User: Arginine recurs throughout this site on the phage head-tail joining protein from Rosistilla. What does an antibody Fv need to bind there?

The target: MKSKRRIGRLRHRVTIKRRSIEYDEVGQVTETYTDVKTVAAAIDTYGGKNLAQQGVADASLIVTIRHLAGLTPYDLLACRGETLYIGAIIDPDPDHPRRWLEVYCSKEPFENVED

The starting Fv: VH: DVQLQESGPSLVKPSQTLSLTCSVTGDLSLISGVSWIRKFPGNRLEYMGYVDDHDDAEYNPSLKSRISITRDTSKNQYYLDLNSVTTEDTATYYCANYFLDYWGQGTLVTVSA VL: DIVLTQSPATLSVTPGNSVSLSCRASQSVDIFLHWYQQKSHESPRLLIKYASERVSGIPSRFRGRGRGTRFRLSINSVETEDFGMYFCQQSDDPPYTFGGGTKLEIK

Computed backbone of the complex, before any changes:
Amino acid sequence: MKSKRRIGRLRHRVTIKRRSIEYDEVGQVTETYTDVKTVAAAIDTYGGKNLAQQGVADASLIVTIRHLAGLTPYDLLACRGETLYIGAIIDPDPDHPRRWLEVYCSKEPFENVED
Amino acid sequence: DVQLQESGPSLVKPSQTLSLTCSVTGDLSLISGVSWIRKFPGNRLEYMGYVDDHDDAEYNPSLKSRISITRDTSKNQYYLDLNSVTTEDTATYYCANYFLDYWGQGTLVTVSA
Amino acid sequence: DIVLTQSPATLSVTPGNSVSLSCRASQSVDIFLHWYQQKSHESPRLLIKYASERVSGIPSRFRGRGRGTRFRLSINSVETEDFGMYFCQQSDDPPYTFGGGTKLEIK
């Protein structure tokens, strides 16, 4: 199978940005992002039908990287000056876990559900 | 910016194990894994293998029975071990990042009795 | 293993003239073909990645083209600092092999 899940075919450089929340003396929240790591990635643009089947209907991109621990939907991905927002993080192969991640992303922040 | 630097012996006897270290300094986010490449006399380059940030390694089949590439994350070091060397393993050895856009300076290793 | 065949083995040129170096792959590597320059006593220097993408800081006189099995590196108006070895390398299927190189030398 010729897939994006080959290390030599990961042609993009994607930086993981980790959110930190700080509280000041009066309880005010300060949010910052720091660069954690830059990894090789493949990036695919998908239509909504395929992404809805994965439960991430608002995502428009799938970023494929080697498996790494600690990535959460609160992290951001940066690529070529653009910010990619994380909707879901999937380990795509149940027979070979912890080898790859498929990260379902959007170029726009995911909308919050109002009460 | 990131710097890689190879270190280890410059002379190894036949049948011994060649052991080299790649030390990485600077912006570690540029690394993504380390490859080892060697250049033989006569300007032939051979990709030897790599180890990634998950400790997964992939080796050139021509070396598979003799090669090991590992890392120590606490020291930001990567290691090449090549067993049972012969004079045909005389070469300049390089470490490089995954994208092969950052290379060490290279270290010449001579295998001689 | 994917074999990369570079031609010619040696290319003699007068500075100011343009040249084209060839790399042929034994099977398709799509766009996953890269070009390196290596001068005497230096490490390889990445010039072109993914067939045609010039690395930051590489002069515009260097141009890569190709897809699949046939690739070329062009150098328009060769300068004296351009002389040395040129290698292609594929990253499509391991092991990530190099071509045998083309020596660019002064005529």

Model: Every structure here, and every gain or loss in binding, is a computed prediction that no measurement has checked. H: and L: mark the antibody's heavy and light chains, and target residues have no prefix. Numbering runs sequentially along each chain.

User: What happens with aspartate in place of L:Tyr50, in CDR-L2?

Model: It is predicted to improve binding, and this becomes the working design. The tyrosine lies against Arg11, whereas the aspartate forms a salt bridge with Arg80. Charge pairing plausibly helps, but the pose also shifts: H:Tyr50 gains hydrogen bonds to the backbone of Ile7 and Gly8, while L:Ser91 loses its bond to Gly8.

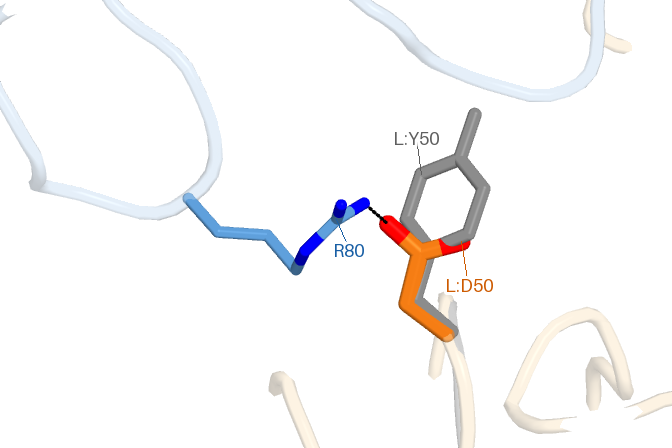
Aspartate (orange) in place of L:Tyr50 (gray, overlaid on the new pose), with the target's Arg80 in blue. These views use one predicted model apiece and draw its polar contacts as dashes; the text follows the consensus of the predictions, so the two can differ.

User: And threonine in place of H:Ser29, in CDR-H1?

Model: Predicted binding stays about level, so the replacement is not kept. Serine only grazes Val36 and Lys37, and threonine merely extends that light touch to Thr38.

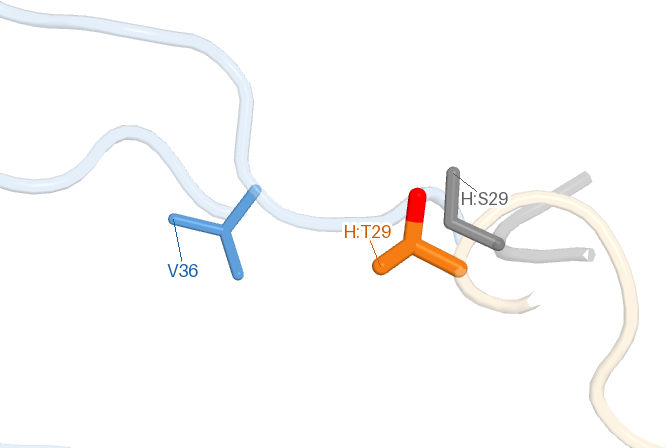
Threonine in place of H:Ser29, with the target's Val36.

User: What about serine in place of H:Asp52, in CDR-H2, with arginine in place of H:Tyr98, in CDR-H3?

Model: The pair is predicted to impair binding and is dropped. Serine gives up the aspartate's salt bridge to Arg66, and H:Asp56 loses its bridge to Arg99. Arginine keeps the tyrosine's hydrogen bond to the Ile7 backbone, but not its bond to Leu10 or its contact with Ala40. Either replacement could be responsible.

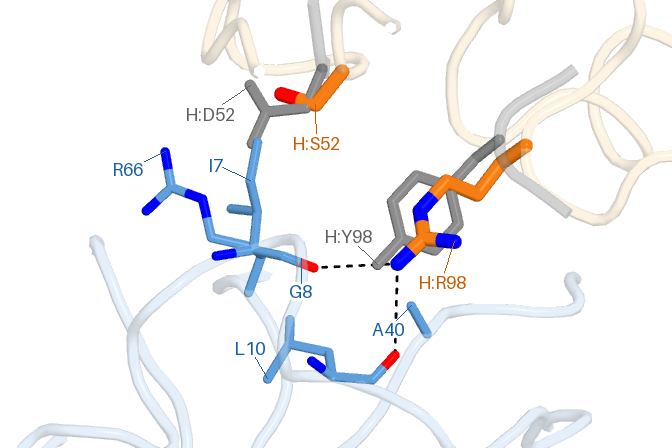
Serine in place of H:Asp52 and arginine in place of H:Tyr98, with the target's Ile7, Leu10, Ala40 and Arg66.

User: How does lysine in place of H:Ser29 fare?

Model: No clear change in binding is expected, and the working design stands. Unlike serine, lysine settles against Asp35, Val36 and Lys37, and its backbone bonds to that of Thr38. H:Tyr50 loses its hydrogen bond to Ile7, perhaps offsetting those gains.

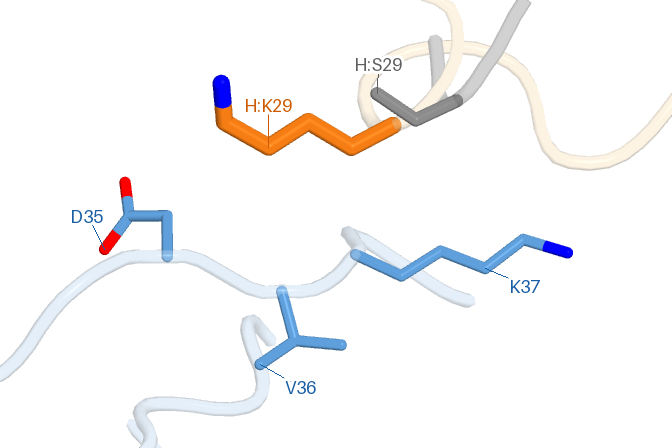
Lysine in place of H:Ser29, with the target's Asp35, Val36 and Lys37.

User: Suppose a design has isoleucine in place of L:Phe32, in CDR-L1, and serine in place of L:Asp92, in CDR-L3?

Model: Together they are predicted to impair binding, so neither stays. The phenylalanine touches Arg11 and His12, while isoleucine reaches only Arg11. The aspartate's salt bridge to Arg11 gives way to a hydrogen bond from the serine backbone. Lost surface and lost charge may both matter.

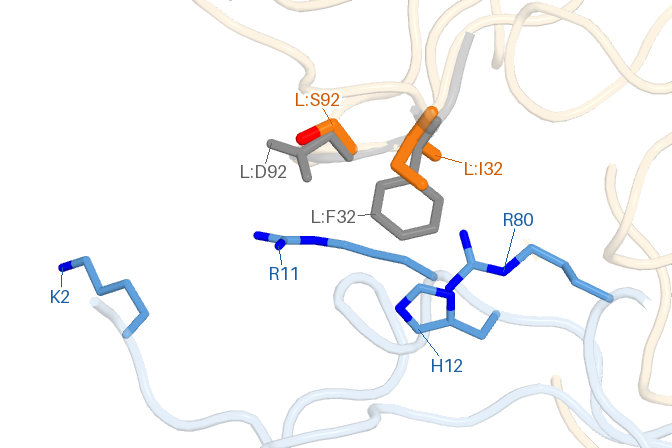
Isoleucine in place of L:Phe32 and serine in place of L:Asp92, with the target's Arg11 and His12.

User: What of isoleucine in place of H:Tyr98 plus tyrosine in place of its neighbour H:Phe99?

Model: Impaired binding is the prediction, and both are set aside. Isoleucine touches Ile7, but its side chain cannot hydrogen-bond to the Ile7 and Leu10 backbone. The new tyrosine keeps the phenylalanine's contacts with Arg13 and Ala40, trading Val39 for Ile7. The antibody also shifts, and H:Asp53 loses its salt bridge to Lys37.

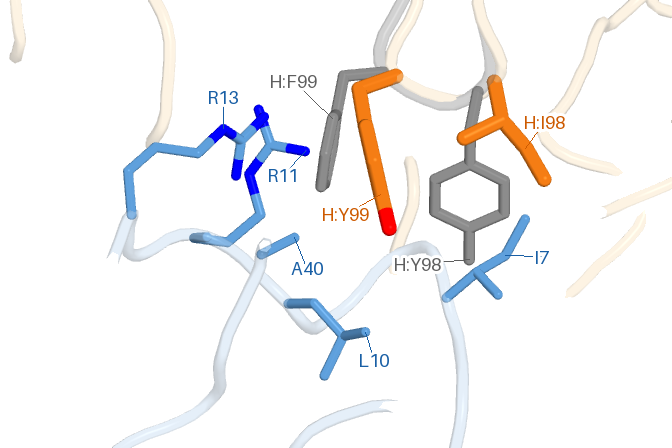
Isoleucine in place of H:Tyr98 and tyrosine in place of H:Phe99, overlaid on the new pose, with the target's Ile7, Leu10, Arg13 and Ala40.

User: And asparagine in place of H:Asp56, in CDR-H2, with tryptophan in place of L:Asp50?

Model: This is predicted to impair binding, so both aspartates remain. Asparagine exchanges salt bridges with Arg66 and Arg99 for a hydrogen bond to the target's Arg98 backbone. Tryptophan rests on Arg11, giving up the Arg80 bridge, and the pose moves. Neutral contacts seem a poor substitute for these charge pairs.

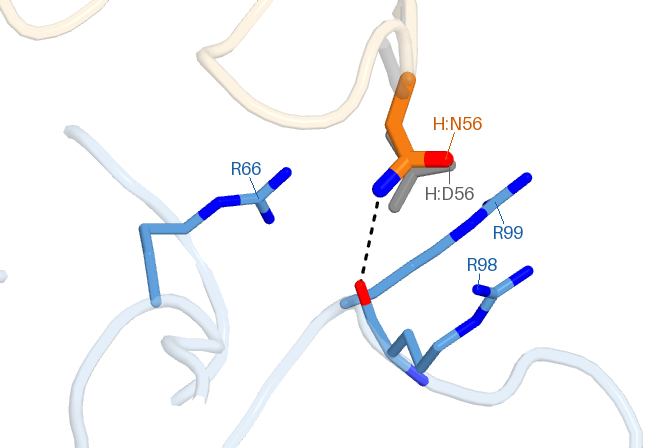
Asparagine in place of H:Asp56, overlaid on the new pose, with the target's Arg66, Arg98 and Arg99.

User: What about threonine in place of H:Ser29 together with arginine in place of H:Tyr98?

Model: The combination is predicted to improve binding and becomes the working design. Threonine now sits against Val36 and bonds backbone to backbone with Thr38, which H:Phe99 also contacts. Arginine preserves the tyrosine's hydrogen bonds to the Ile7 and Leu10 backbone and its contact with Ala40. Since threonine alone changes little, the benefit may come from arginine or require both.

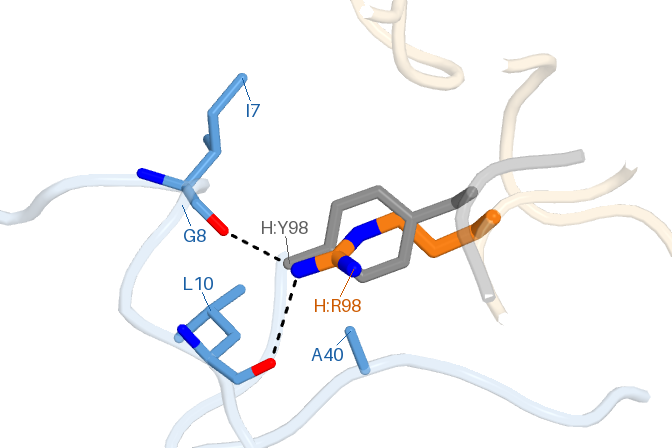
Arginine in place of H:Tyr98, with the target's Ile7, Gly8, Leu10 and Ala40.

User: What does glutamate in place of H:Arg98 do?

Model: It is predicted to impair binding sharply, so arginine stays. Glutamate touches Ile7 but loses the backbone hydrogen bonds and the Ala40 contact. Tyrosine and arginine can donate hydrogen bonds, unlike glutamate or isoleucine, which suggests this position needs a donor.

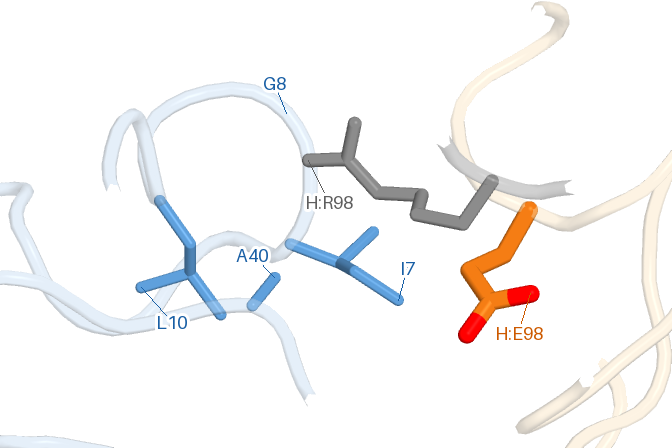
Glutamate in place of H:Arg98, with the target's Ile7, Gly8, Leu10 and Ala40.

User: And threonine in place of L:Phe32?

Model: The prediction is impaired binding, and phenylalanine is retained. Like isoleucine, threonine keeps Arg11 but misses His12, and L:Ile31 also parts from Arg80. The broad ring probably spans this patch better than a small branched side chain.

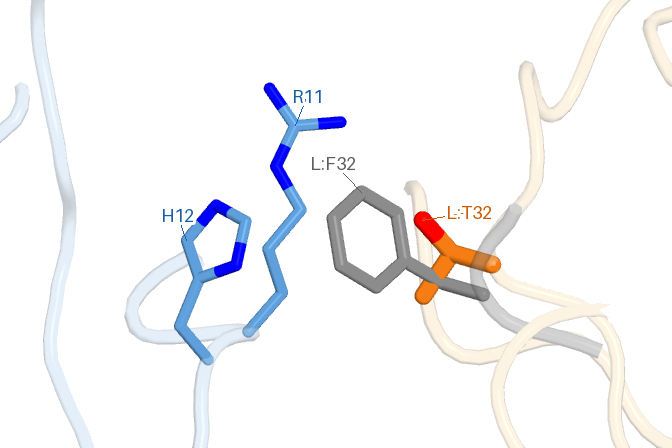
Threonine in place of L:Phe32, with the target's Arg11 and His12.

User: How about glutamate in place of both H:Phe99 and, in CDR-L3, L:Asp93?

Model: That is predicted to impair binding severely and is not kept. The ring covers Arg13, Thr38, Val39 and Ala40, whereas H:Glu99 touches only Arg13, and H:Thr29 loses its hold on Val36 and Thr38. L:Glu93 keeps the salt bridge to Arg9 and adds one to Lys2, so the missing ring is the likelier cause, though it is not isolated.

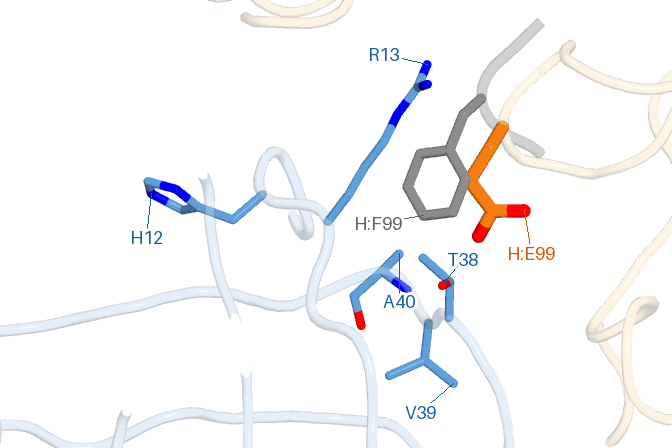
Glutamate in place of H:Phe99, with the target's Arg13, Thr38, Val39 and Ala40.

User: What follows from valine in place of H:Ile31, in CDR-H1, and leucine in place of H:Phe99?

Model: They are predicted to impair binding greatly, leaving the working design unchanged. The isoleucine only brushes Lys37, while the phenylalanine has broad contacts. The new design cannot be placed reliably on the target, so there are no new contacts to explain the loss.

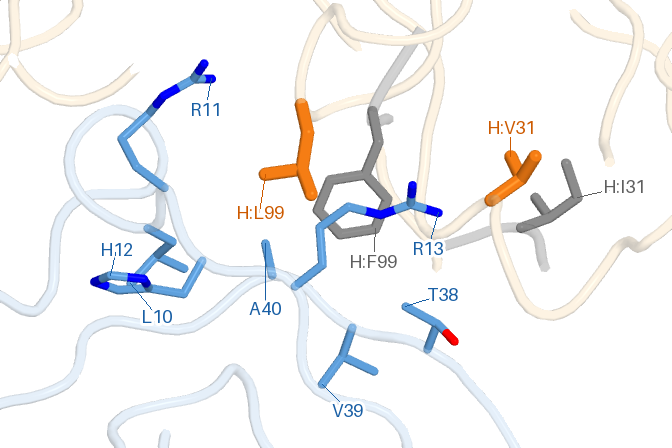
Valine in place of H:Ile31 and leucine in place of H:Phe99, with the target's Arg13, Thr38, Val39 and Ala40.

User: And serine in place of H:Asp56?

Model: On its own, it is predicted to impair binding markedly, so aspartate stays. Serine touches Ile7 and hydrogen-bonds to Arg66, but the salt bridges to Arg66 and Arg99 vanish. As with asparagine, polarity without charge appears insufficient.

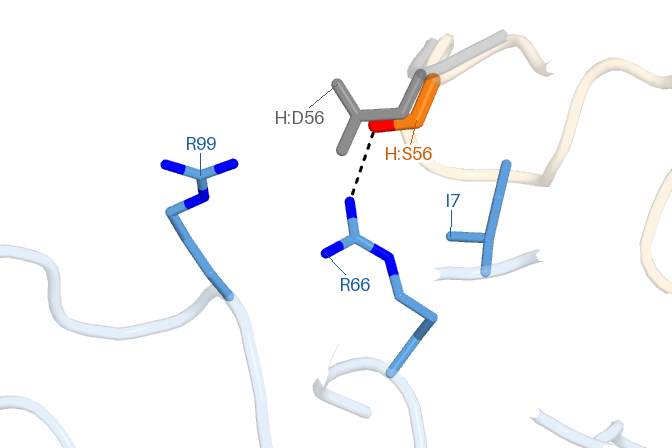
Serine in place of H:Asp56, with the target's Ile7, Arg66 and Arg99.

User: What about glutamine in place of H:Phe99 with leucine in place of L:Asp93?

Model: Badly impaired binding is predicted, and neither is adopted. They remove the ring lying against Arg13 and the charge paired with Arg9. No trustworthy pose emerges, so what the new side chains do is unknown.

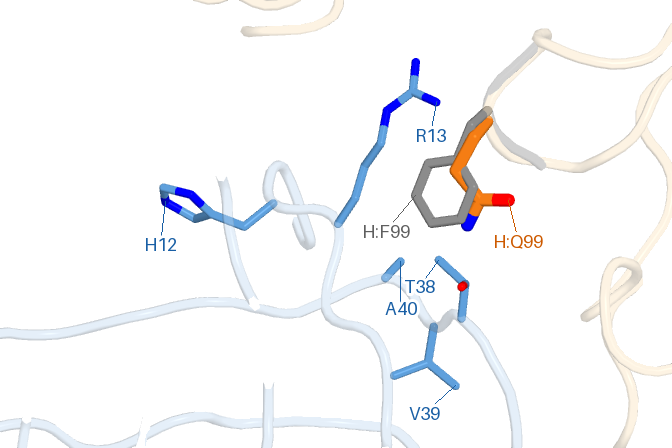
Glutamine in place of H:Phe99, laid onto the working design's pose, with the target's Arg13, Thr38, Val39 and Ala40.

User: And tyrosine in place of H:Phe99 by itself?

Model: The added hydroxyl is predicted to impair binding steeply, so phenylalanine remains. Tyrosine still contacts Arg13, Val39 and Ala40, and gains hydrogen bonds to the Thr38 and Ala40 backbone. However, its own backbone no longer bonds to Arg13, and H:Arg98 leaves Ala40. The hydroxyl may crowd a snug site, though the contacts hardly explain so large a loss.

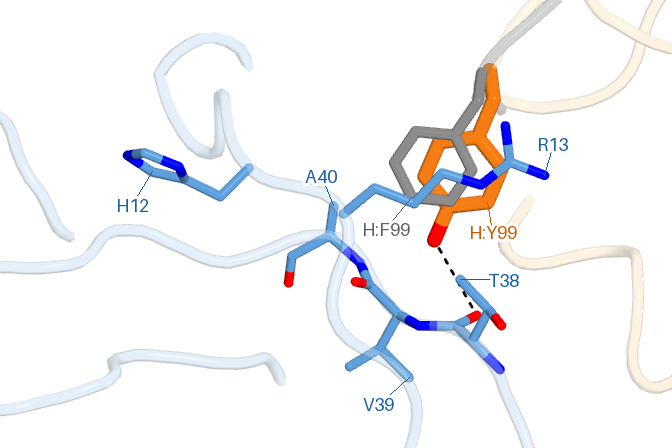
Tyrosine in place of H:Phe99, with the target's Arg13, Thr38, Val39 and Ala40.

User: Which design comes out best?

Model: The one with aspartate in place of L:Tyr50, threonine in place of H:Ser29 and arginine in place of H:Tyr98. Together these are predicted to improve binding greatly over the start, with moderate confidence in the modelled interface.

Its sequence: VH: DVQLQESGPSLVKPSQTLSLTCSVTGDLTLISGVSWIRKFPGNRLEYMGYVDDHDDAEYNPSLKSRISITRDTSKNQYYLDLNSVTTEDTATYYCANRFLDYWGQGTLVTVSA VL: DIVLTQSPATLSVTPGNSVSLSCRASQSVDIFLHWYQQKSHESPRLLIKDASERVSGIPSRFRGRGRGTRFRLSINSVETEDFGMYFCQQSDDPPYTFGGGTKLEIK

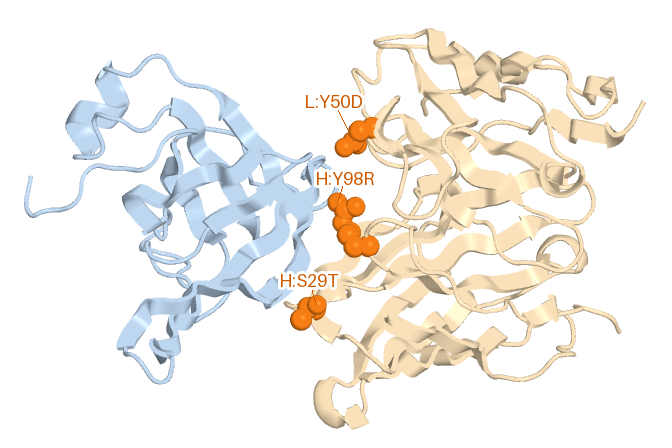
The whole final complex, with the target pale blue, the antibody pale orange and the replaced side chains as orange spheres.

User: So what does this target want from a binder?

Model: The predictions favor acidic side chains facing its basic ones. The best supported are H:Asp56, paired with Arg66 and Arg99, and L:Asp50, paired with Arg80. Around them, H:Asp52 meets Arg66, H:Asp53 meets Lys37, H:Glu58 meets Arg6, H:Asp101 meets Arg13, L:Asp92 meets Arg11 and L:Asp93 meets Arg9.

They also favor a long hydrogen-bond donor, H:Arg98, at the Ile7 and Leu10 backbone, accompanied by H:Thr29 at a more tolerant position. Plain aromatic rings suit the remaining patches: H:Phe99 against Arg13 and the strand from Thr38 to Ala40, and L:Phe32 across Arg11 and His12.

They argue against neutralizing the paired aspartates, shrinking either ring or adding a hydroxyl to H:Phe99. Even on so positive a surface, they disfavor glutamate in place of H:Arg98 or H:Phe99, where backbone bonding and shape appear to matter more than charge.